# A nanobody against a phage tail assembly chaperone

The target was a tail assembly chaperone from Caudoviricetes, possibly a single domain of it: MSRNIENDHPFTQDEIDYLLSRSGGEAIVKANRRDFPEKTEASKDEGHKESHSAELDPDIVEFVKGLEKGAVDAELEKLEIETQATELKEKKLELAKALQAKRDAE

The starting binder was this 112-residue nanobody: EVQLVESGGGLVQAGGSLRLSCVASGINVSNSMLAWYRQPPGNERDWVATIFKSLTAYADSVKGRFTVSRDNAKNTLYLQMNSLEPEDTATYYCWDYDNDIWGQGTLVTVSS

Here is the predicted structure of the unmutated complex.
Amino acid sequence: MSRNIENDHPFTQDEIDYLLSRSGGEAIVKANRRDFPEKTEASKDEGHKESHSAELDPDIVEFVKGLEKGAVDAELEKLEIETQATELKEKKLELAKALQAKRDAE
Amino acid sequence: EVQLVESGGGLVQAGGSLRLSCVASGINVSNSMLAWYRQPPGNERDWVATIFKSLTAYADSVKGRFTVSRDNAKNTLYLQMNSLEPEDTATYYCWDYDNDIWGQGTLVTVSS
Repeated sequence: MSRNIENDHPFTQDEIDYLLSRSGGEAIVKANRRDFPEKTEASKDEGHKESHSAELDPDIVEFVKGLEKGAVDAELEKLEIETQATELKEKKLELAKALQAKRDAE
Repeated sequence: EVQLVESGGGLVQAGGSLRLSCVASGINVSNSMLAWYRQPPGNERDWVATIFKSLTAYADSVKGRFTVSRDNAKNTLYLQMNSLEPEDTATYYCWDYDNDIWGQGTLVTVSS
């Protein structure tokens, strides 16, 4: 079963292992390491990463992943989030961050 | 085997209210990502609302008028529809995301 892995975060070791087991995956991993020169897996130091939402609750992530494009656009509009993102995955990340921030503020 | 059965559709006057039910078997609605879709006559199926655990999302066209909920004891998903408009006329379907299973649909007709 293929996995949908986007180059919008530092890859975890599990993601790297998956990609390297497939044809063409090394180029994708190499691009990710170039674009995210810090650690690319969940092997964590105490460093803080503000550009990625490592603190997203799993139920929020799963919910957002299951939403169709129209639903994602509607929720971003409801939350009054203006996004420059054109890719659905980037919009989903923004929505997930917003939902997490709303939950954290409660 | 996963089954979803919608009910509660009918004829209602504009401004009225209606509650649709979707009884599930083979899944637990408490831990399932479930959605309502609708298909207006002669048109494509449109997303209406999604629920997963405590999270809900709504299409702009129904926001503030429709509420999705569930009763875990009855394993049933609900769609409360208020302030109905003729444009809400459609066959309404419930959908289980994980299994890609649809119900048979229930027809809602809103007359002006």

The site we will follow is a mostly helical stretch of the target from Asp59 to Lys78, with a loop at Leu67 and Glu68, together with Arg103. Numbering runs sequentially along each chain, without an antibody scheme. All structures and outcomes here were computed, and none comes from a binding experiment. Each step was compared with the reference, meaning the best design up to that point.

## CDR1 and CDR2

We began with Met33Ile in the binder's CDR1 and Lys53Arg and Leu55Phe in CDR2, and the variant ranked lower. Neither it nor the starting design had a reliable placement on the target, so contacts could not explain the difference.

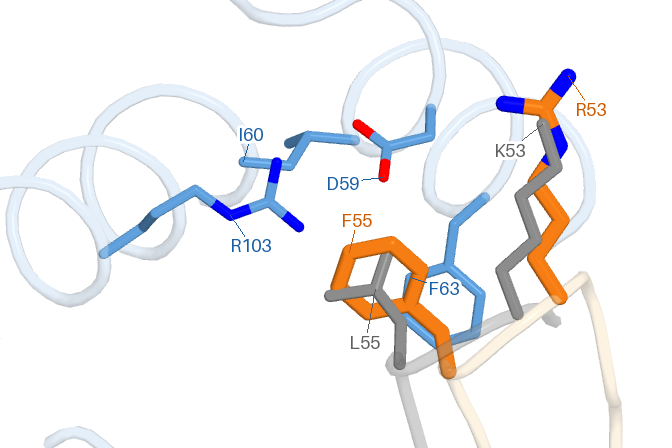
Leu55Phe and Lys53Arg with target Asp59, Ile60, Phe63 and Arg103; in the close-ups, old side chains are gray, new ones orange and target residues blue. Only one of the repeated predictions is pictured each time, with dashes for its possible hydrogen bonds; only those that persist from model to model count as bonds in the text.

Phe52Ile, Thr56Ile and Ala59Arg, all in CDR2, were together predicted to be damaging. They added branched hydrocarbon and a positive charge, but the binder's position remained uncertain.

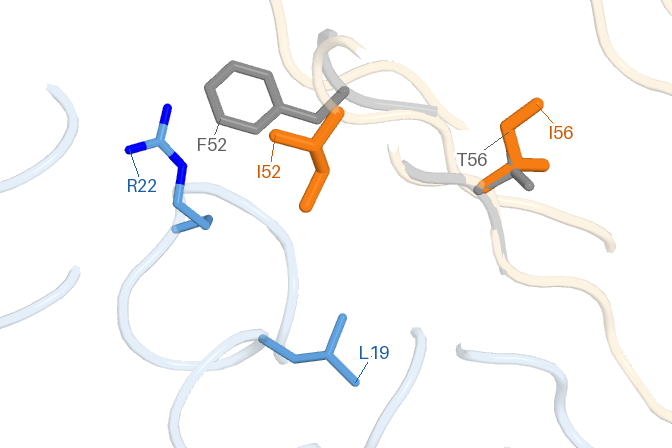
Phe52Ile and Thr56Ile with target Leu19 and Arg22, the old binder laid onto the new pose.

Next came Leu55Tyr, Thr56Val and Ala57Phe, which ranked below the reference. This more aromatic CDR2 found no dependable pose either, and we kept the starting sequence.

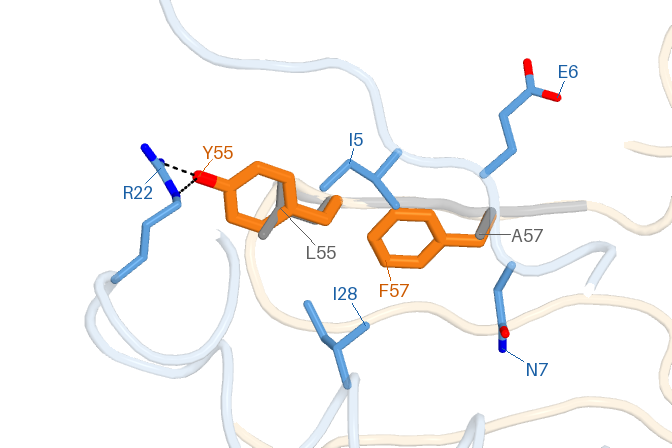
Leu55Tyr and Ala57Phe with target Ile5, Glu6, Asn7, Arg22 and Ile28, the old binder laid onto the new pose.

Met33His with Tyr58Asn ranked higher and became the reference. Now there was an interface to read. His33 hydrogen-bonded to both the backbone and side chain of target Glu62, and rested against Glu62 and Phe63, while Asn58 only grazed target Glu75. Histidine can donate hydrogen bonds that a methionine side chain cannot, which suggested an explanation, although the two substitutions were not tested apart.

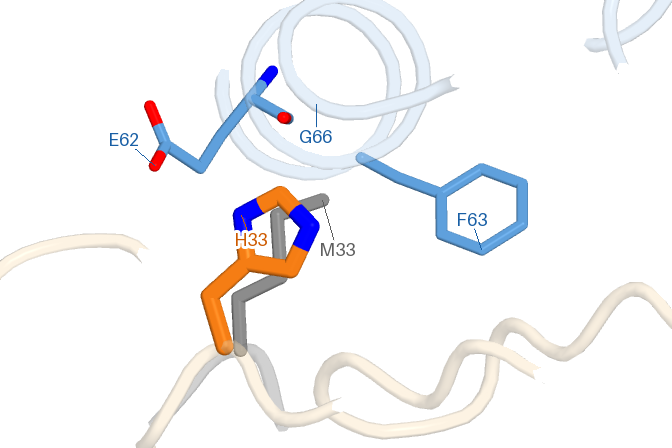
Met33His with target Glu62, Phe63 and Gly66, the old binder laid onto the new pose.

## CDR3 and its partners in CDR2

Tyr97Trp, alone in CDR3, was predicted to be damaging. The tyrosine had lain against target Lys65 and Gly66, and with tryptophan the pose became uncertain. Glycine leaves backbone exposed for a flat ring to cover, but perhaps this patch did not suit the larger double ring.

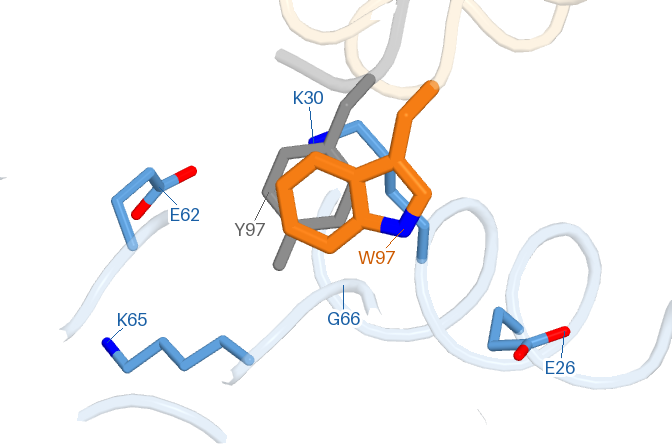
Tyr97Trp with target Glu26, Lys30, Glu62, Lys65 and Gly66.

The combination of Ser54Ala, Thr56Ser and Tyr97Asn ranked far lower, and no reliable pose survived. Ser54 and Thr56 had only brushed target Arg103 and Phe63, respectively. Losing the ring over Lys65 and Gly66 was therefore the likeliest cause, though not an isolated one.

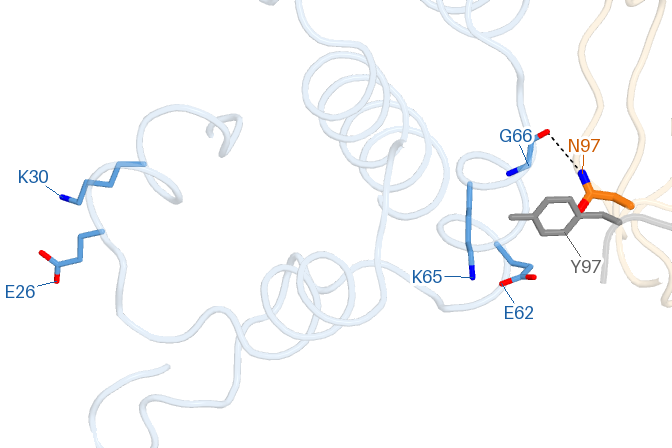
Tyr97Asn with target Glu26, Lys30, Glu62, Lys65 and Gly66.

With Asp100Ile, the design ranked lower and could no longer be placed with confidence. Asp100 had made no consistent contact with the target, so the interface offered no explanation. It may have mattered to the shape of CDR3 itself.

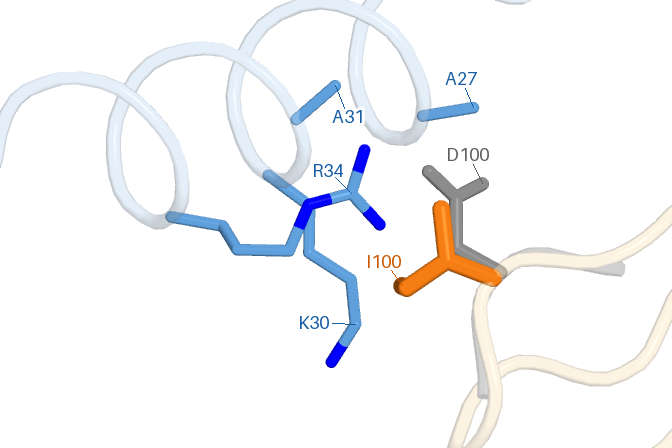
Asp100Ile with target Ala27, Lys30, Ala31 and Arg34, the variant laid onto the earlier pose.

Phe52His, Leu55Tyr and Asp98Tyr were predicted to be severely damaging as a set. In the reference, Phe52 had pressed against target Asp59, Glu62 and Phe63, and Leu55 against Ile60 and Phe63. Asp98 had sat near the similarly charged Glu62. The variant removed that charge but had no trustworthy pose, possibly because both hydrophobic neighbours of Phe63 had become more polar.

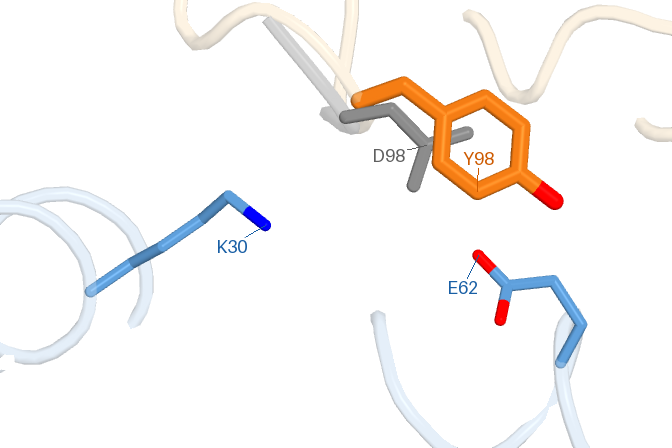
Asp98Tyr with target Lys30 and Glu62, the variant laid onto the earlier pose.

## The surface around target Glu62 and Phe63

His33Asn, on its own, ranked far higher and became the reference. Asparagine kept the hydrogen bond to the backbone of target Glu62 and still nestled against that residue. It gave up histidine's bond to the Glu62 side chain and its contact with Phe63. So a higher rank came with less contact, and we might infer that a compact amide reached the backbone with less crowding than a ring.

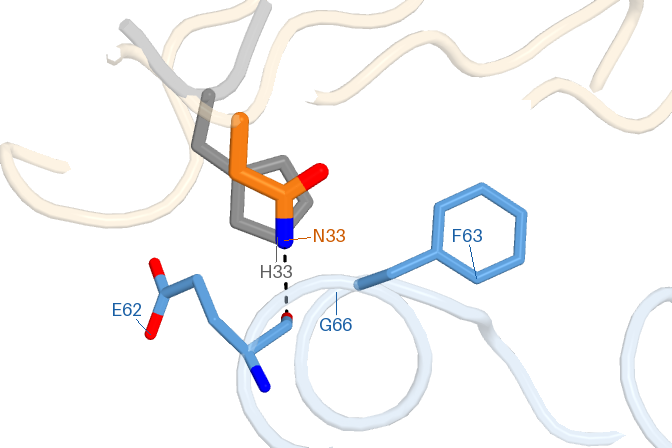
His33Asn with target Glu62, Phe63 and Gly66.

A step combining Thr50Ile, Tyr97Leu and Asp98Glu ranked far lower, leaving the pose unresolved. Thr50 had touched target Phe63 and Leu67, and Tyr97 had spanned Glu62, Lys65 and Gly66. Leucine lacked that flat face, while glutamate preserved the negative charge at 98. Any of the three could have contributed.

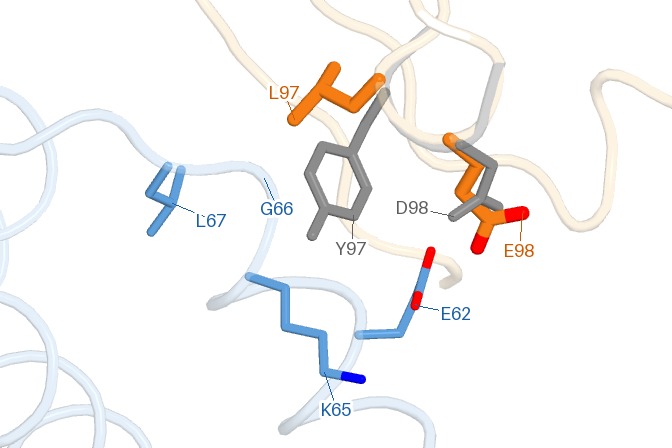
Tyr97Leu and Asp98Glu with target Glu62, Lys65, Gly66 and Leu67, the variant laid onto the earlier pose.

Phe52Gly and Asp98His were together predicted to be highly damaging. His98 replaced a likely repulsion with a hydrogen bond to target Glu62, Ser54 bonded to Asp59, and Ala57 reached Phe63. But Gly52 scarcely met Phe63, where the ring had covered Asp59, Glu62 and Phe63, and the binder's Trp47 lost contact with Glu68. The new bonds apparently could not make up for the missing packing.

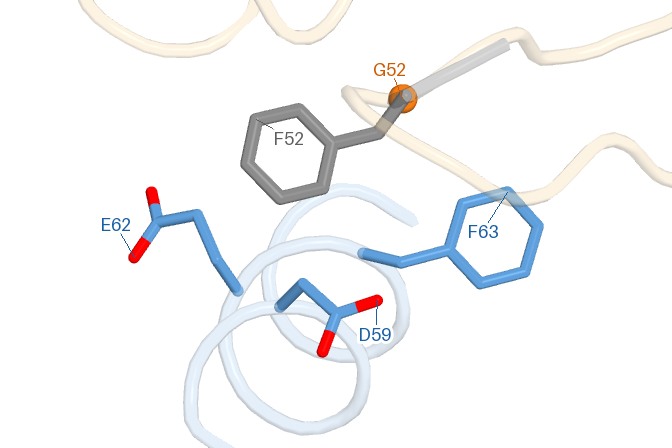
Phe52Gly with target Asp59, Glu62 and Phe63.

After Ser54Glu, Leu55Lys and Ala57Tyr, the design ranked far below the reference. Ser54 had hydrogen-bonded to target Arg103, Leu55 had leaned on Ile60 and Phe63, and Ala57 had touched Glu75. The variant had no credible pose. A charge on the hydrophobic patch and extra bulk at 57 were both plausible causes.

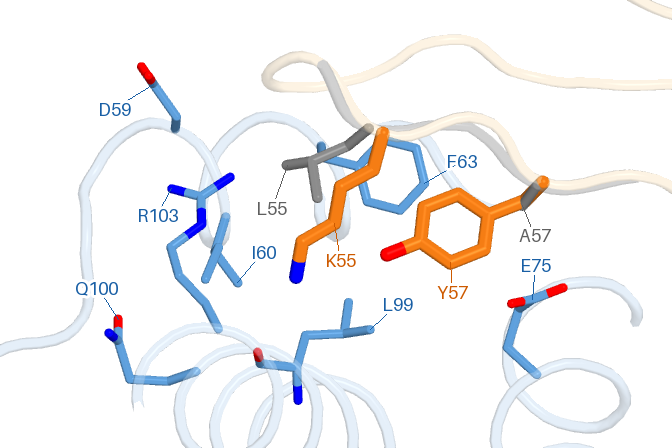
Leu55Lys and Ala57Tyr with target residues including Ile60, Phe63, Glu75 and Arg103, the variant laid onto the earlier pose.

Thr50Asn, Leu55Val and Tyr97Leu ranked much lower, again without a reliable placement. These substitutions altered two neighbours of target Phe63 and removed the ring over Gly66 all at once, so we could not assign the loss to any one.

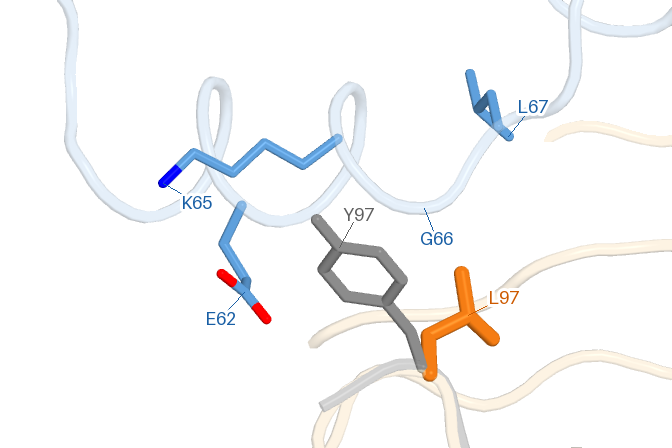
Tyr97Leu with target Glu62, Lys65, Gly66 and Leu67, the variant laid onto the earlier pose.

The prediction for Asn33Val, Phe52Met and Asn58Tyr was strongly damaging, and the pose became indeterminate. Valine's side chain could not reproduce Asn33's hydrogen bond to target Glu62, and methionine lacked Phe52's rigid ring. Asn58 had also bonded through its backbone to target Lys78. Here too, the causes were entangled.

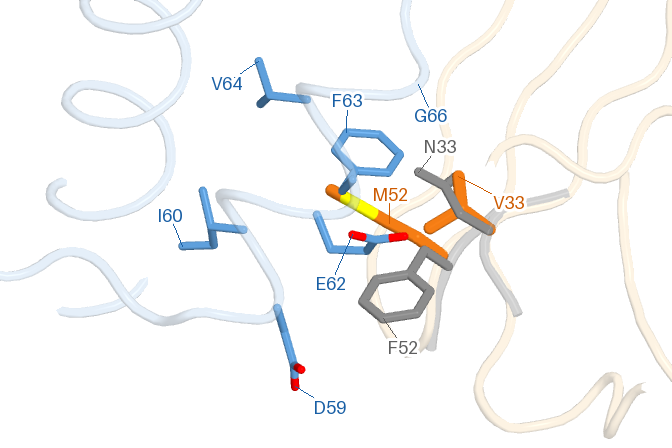
Phe52Met and Asn33Val with target residues including Asp59, Glu62, Phe63 and Gly66, the variant laid onto the earlier pose.

## Toward target Leu67 and Lys78

Ala57Leu by itself ranked lower. Alanine had touched target Glu75, and leucine added Phe63 and Leu67. Asn33 gained a bond to the Phe63 backbone, Trp47 reached Leu67, and the binder's Asp60 moved away from target Glu77. Against that, Asn58 lost its bond to target Lys78, and the binder's Lys63 approached that same positive charge. This mixed picture did not clearly explain the outcome, but added hydrophobic contact was not enough.

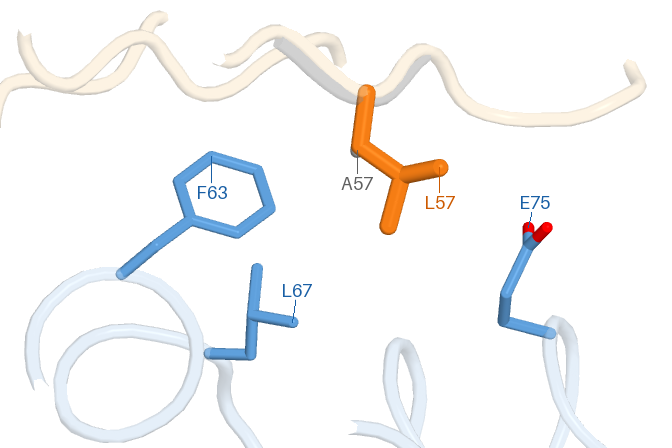
Ala57Leu with target Phe63, Leu67 and Glu75, the old binder laid onto the new pose.

Asn28Thr, Thr50Asn and Asn58Tyr were predicted to be advantageous and were carried forward as the reference. Asn50 kept threonine's contacts with target Phe63 and Leu67 and added a hydrogen bond to the Gly66 backbone, while Ala57 settled against Phe63. Position 28 had no stable contact before or after. The restored Tyr58 only skimmed Glu75 and Lys78, giving up the backbone bond, and the binder's Lys63 drew near Lys78.

The new bond to Gly66 was an appealing explanation, but it was not isolated. Thr50Asn and Asn58Tyr had each appeared in a much lower-ranking variant, so the accompanying substitutions evidently mattered.

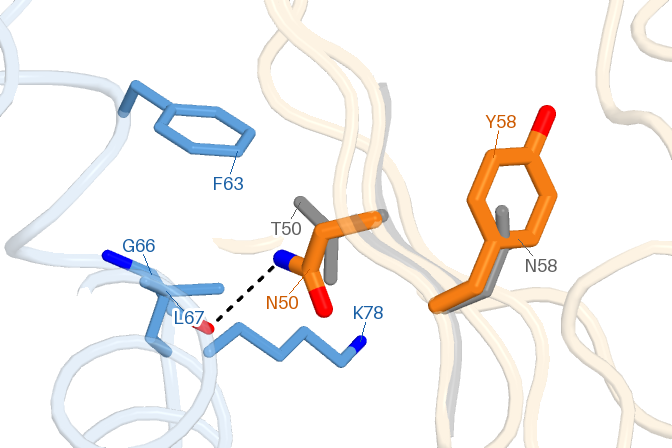
Thr50Asn and Asn58Tyr with target Phe63, Gly66, Leu67 and Lys78.

## The contacts at binder positions 55 and 97

Thr56Ser, Tyr97Leu and Asp98Phe ranked far lower. Position 56 still just brushed target Phe63, and Phe98 removed the charge beside Glu62 without forming a lasting contact. Leu97 reached only Gly66, where tyrosine had also covered Glu62 and Lys65. Asn33 lost its packing against Glu62, and the binder's Tyr37 its hydrogen bond to Glu68, suggesting that the disturbance spread across the interface.

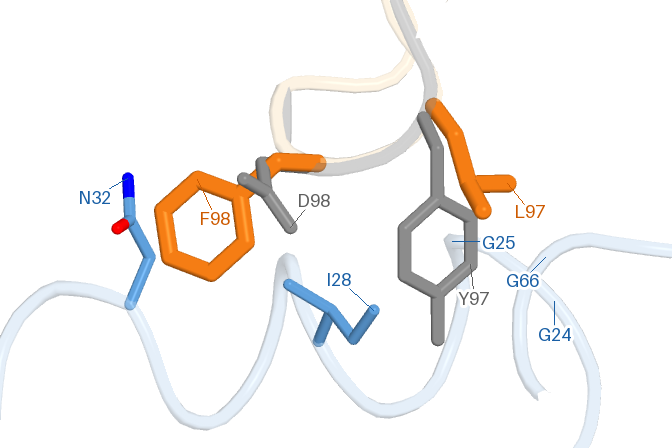
Tyr97Leu and Asp98Phe with target Gly24, Gly25, Ile28, Asn32 and Gly66, the old binder laid onto the new pose.

The single substitution Leu55Val was predicted to be damaging. Valine, one carbon shorter, kept target Phe63 but no longer reached Ile60. Asn33 traded its packing on Glu62 for a bond to the Phe63 backbone, while Trp47 met Leu67 and Trp95 met Gly66. Those gains did not compensate, which suggested that leucine's fit across both hydrophobic residues mattered.

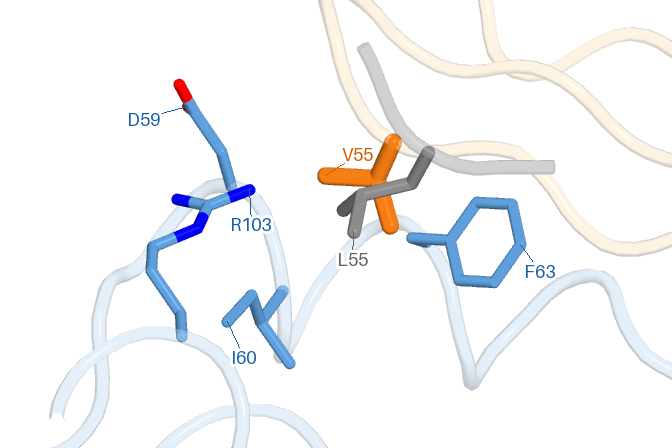
Leu55Val with target Asp59, Ile60, Phe63 and Arg103.

Tyr97Lys ranked far below the reference. Despite the nearby acidic target Glu62, lysine touched only Gly66, losing Glu62 and Lys65. The pose shifted: Asn33 no longer packed against Glu62, Trp47 left Glu68, and the binder's Lys63 withdrew from Lys78. Along with the other variants at 97, this suggested that the surface suited a flat ring of tyrosine's size.

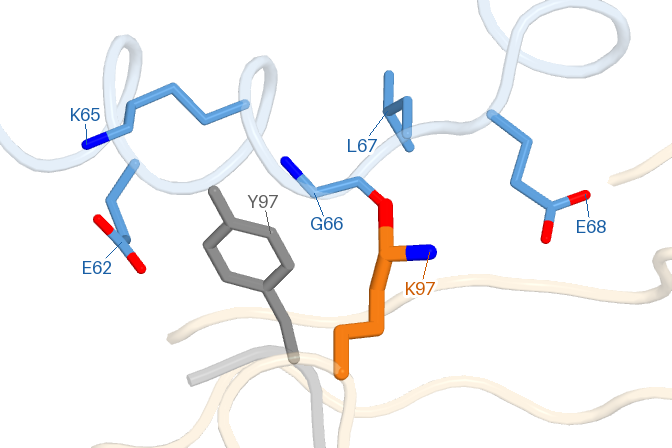
Tyr97Lys with target Glu62, Lys65, Gly66, Leu67 and Glu68.

## What this target wants from a binder

The best design was the reference set by Asn28Thr, Thr50Asn and Asn58Tyr: EVQLVESGGGLVQAGGSLRLSCVASGITVSNSNLAWYRQPPGNERDWVANIFKSLTAYADSVKGRFTVSRDNAKNTLYLQMNSLEPEDTATYYCWDYDNDIWGQGTLVTVSS

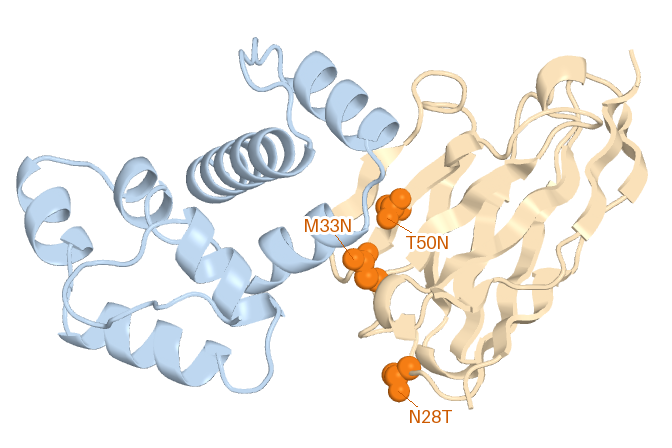
The whole final complex, with the target pale blue, the binder pale orange and side chains that differ from the start as orange spheres.

It ranked far higher than the start and had a confidently predicted interface, yet differed only by Asn28Thr, Met33Asn and Thr50Asn.

The predictions favored small polar side chains aimed at the target's backbone: Asn33 at Glu62 and, on less direct evidence, Asn50 at Gly66. Around target Phe63, they favored Phe52, a leucine at 55 that also reached Ile60, and a small alanine at 57. At 97, they favored tyrosine lying across Glu62, Lys65 and Gly66. In the final model, binder Lys53 also formed a salt bridge with target Asp59, framework Tyr37 bonded to Glu68, and Trp47 rested on Glu68 and Ala71.

Like charges remained close between binder Asp98 and target Glu62, binder Asp60 and target Glu77, and binder Lys63 and target Lys78. No step isolated the effect of removing any of them. What the predictions argued against was replacing Tyr97, shortening Leu55, enlarging Ala57 or making Asp100 hydrophobic, and, though only in combinations, giving up the ring of Phe52.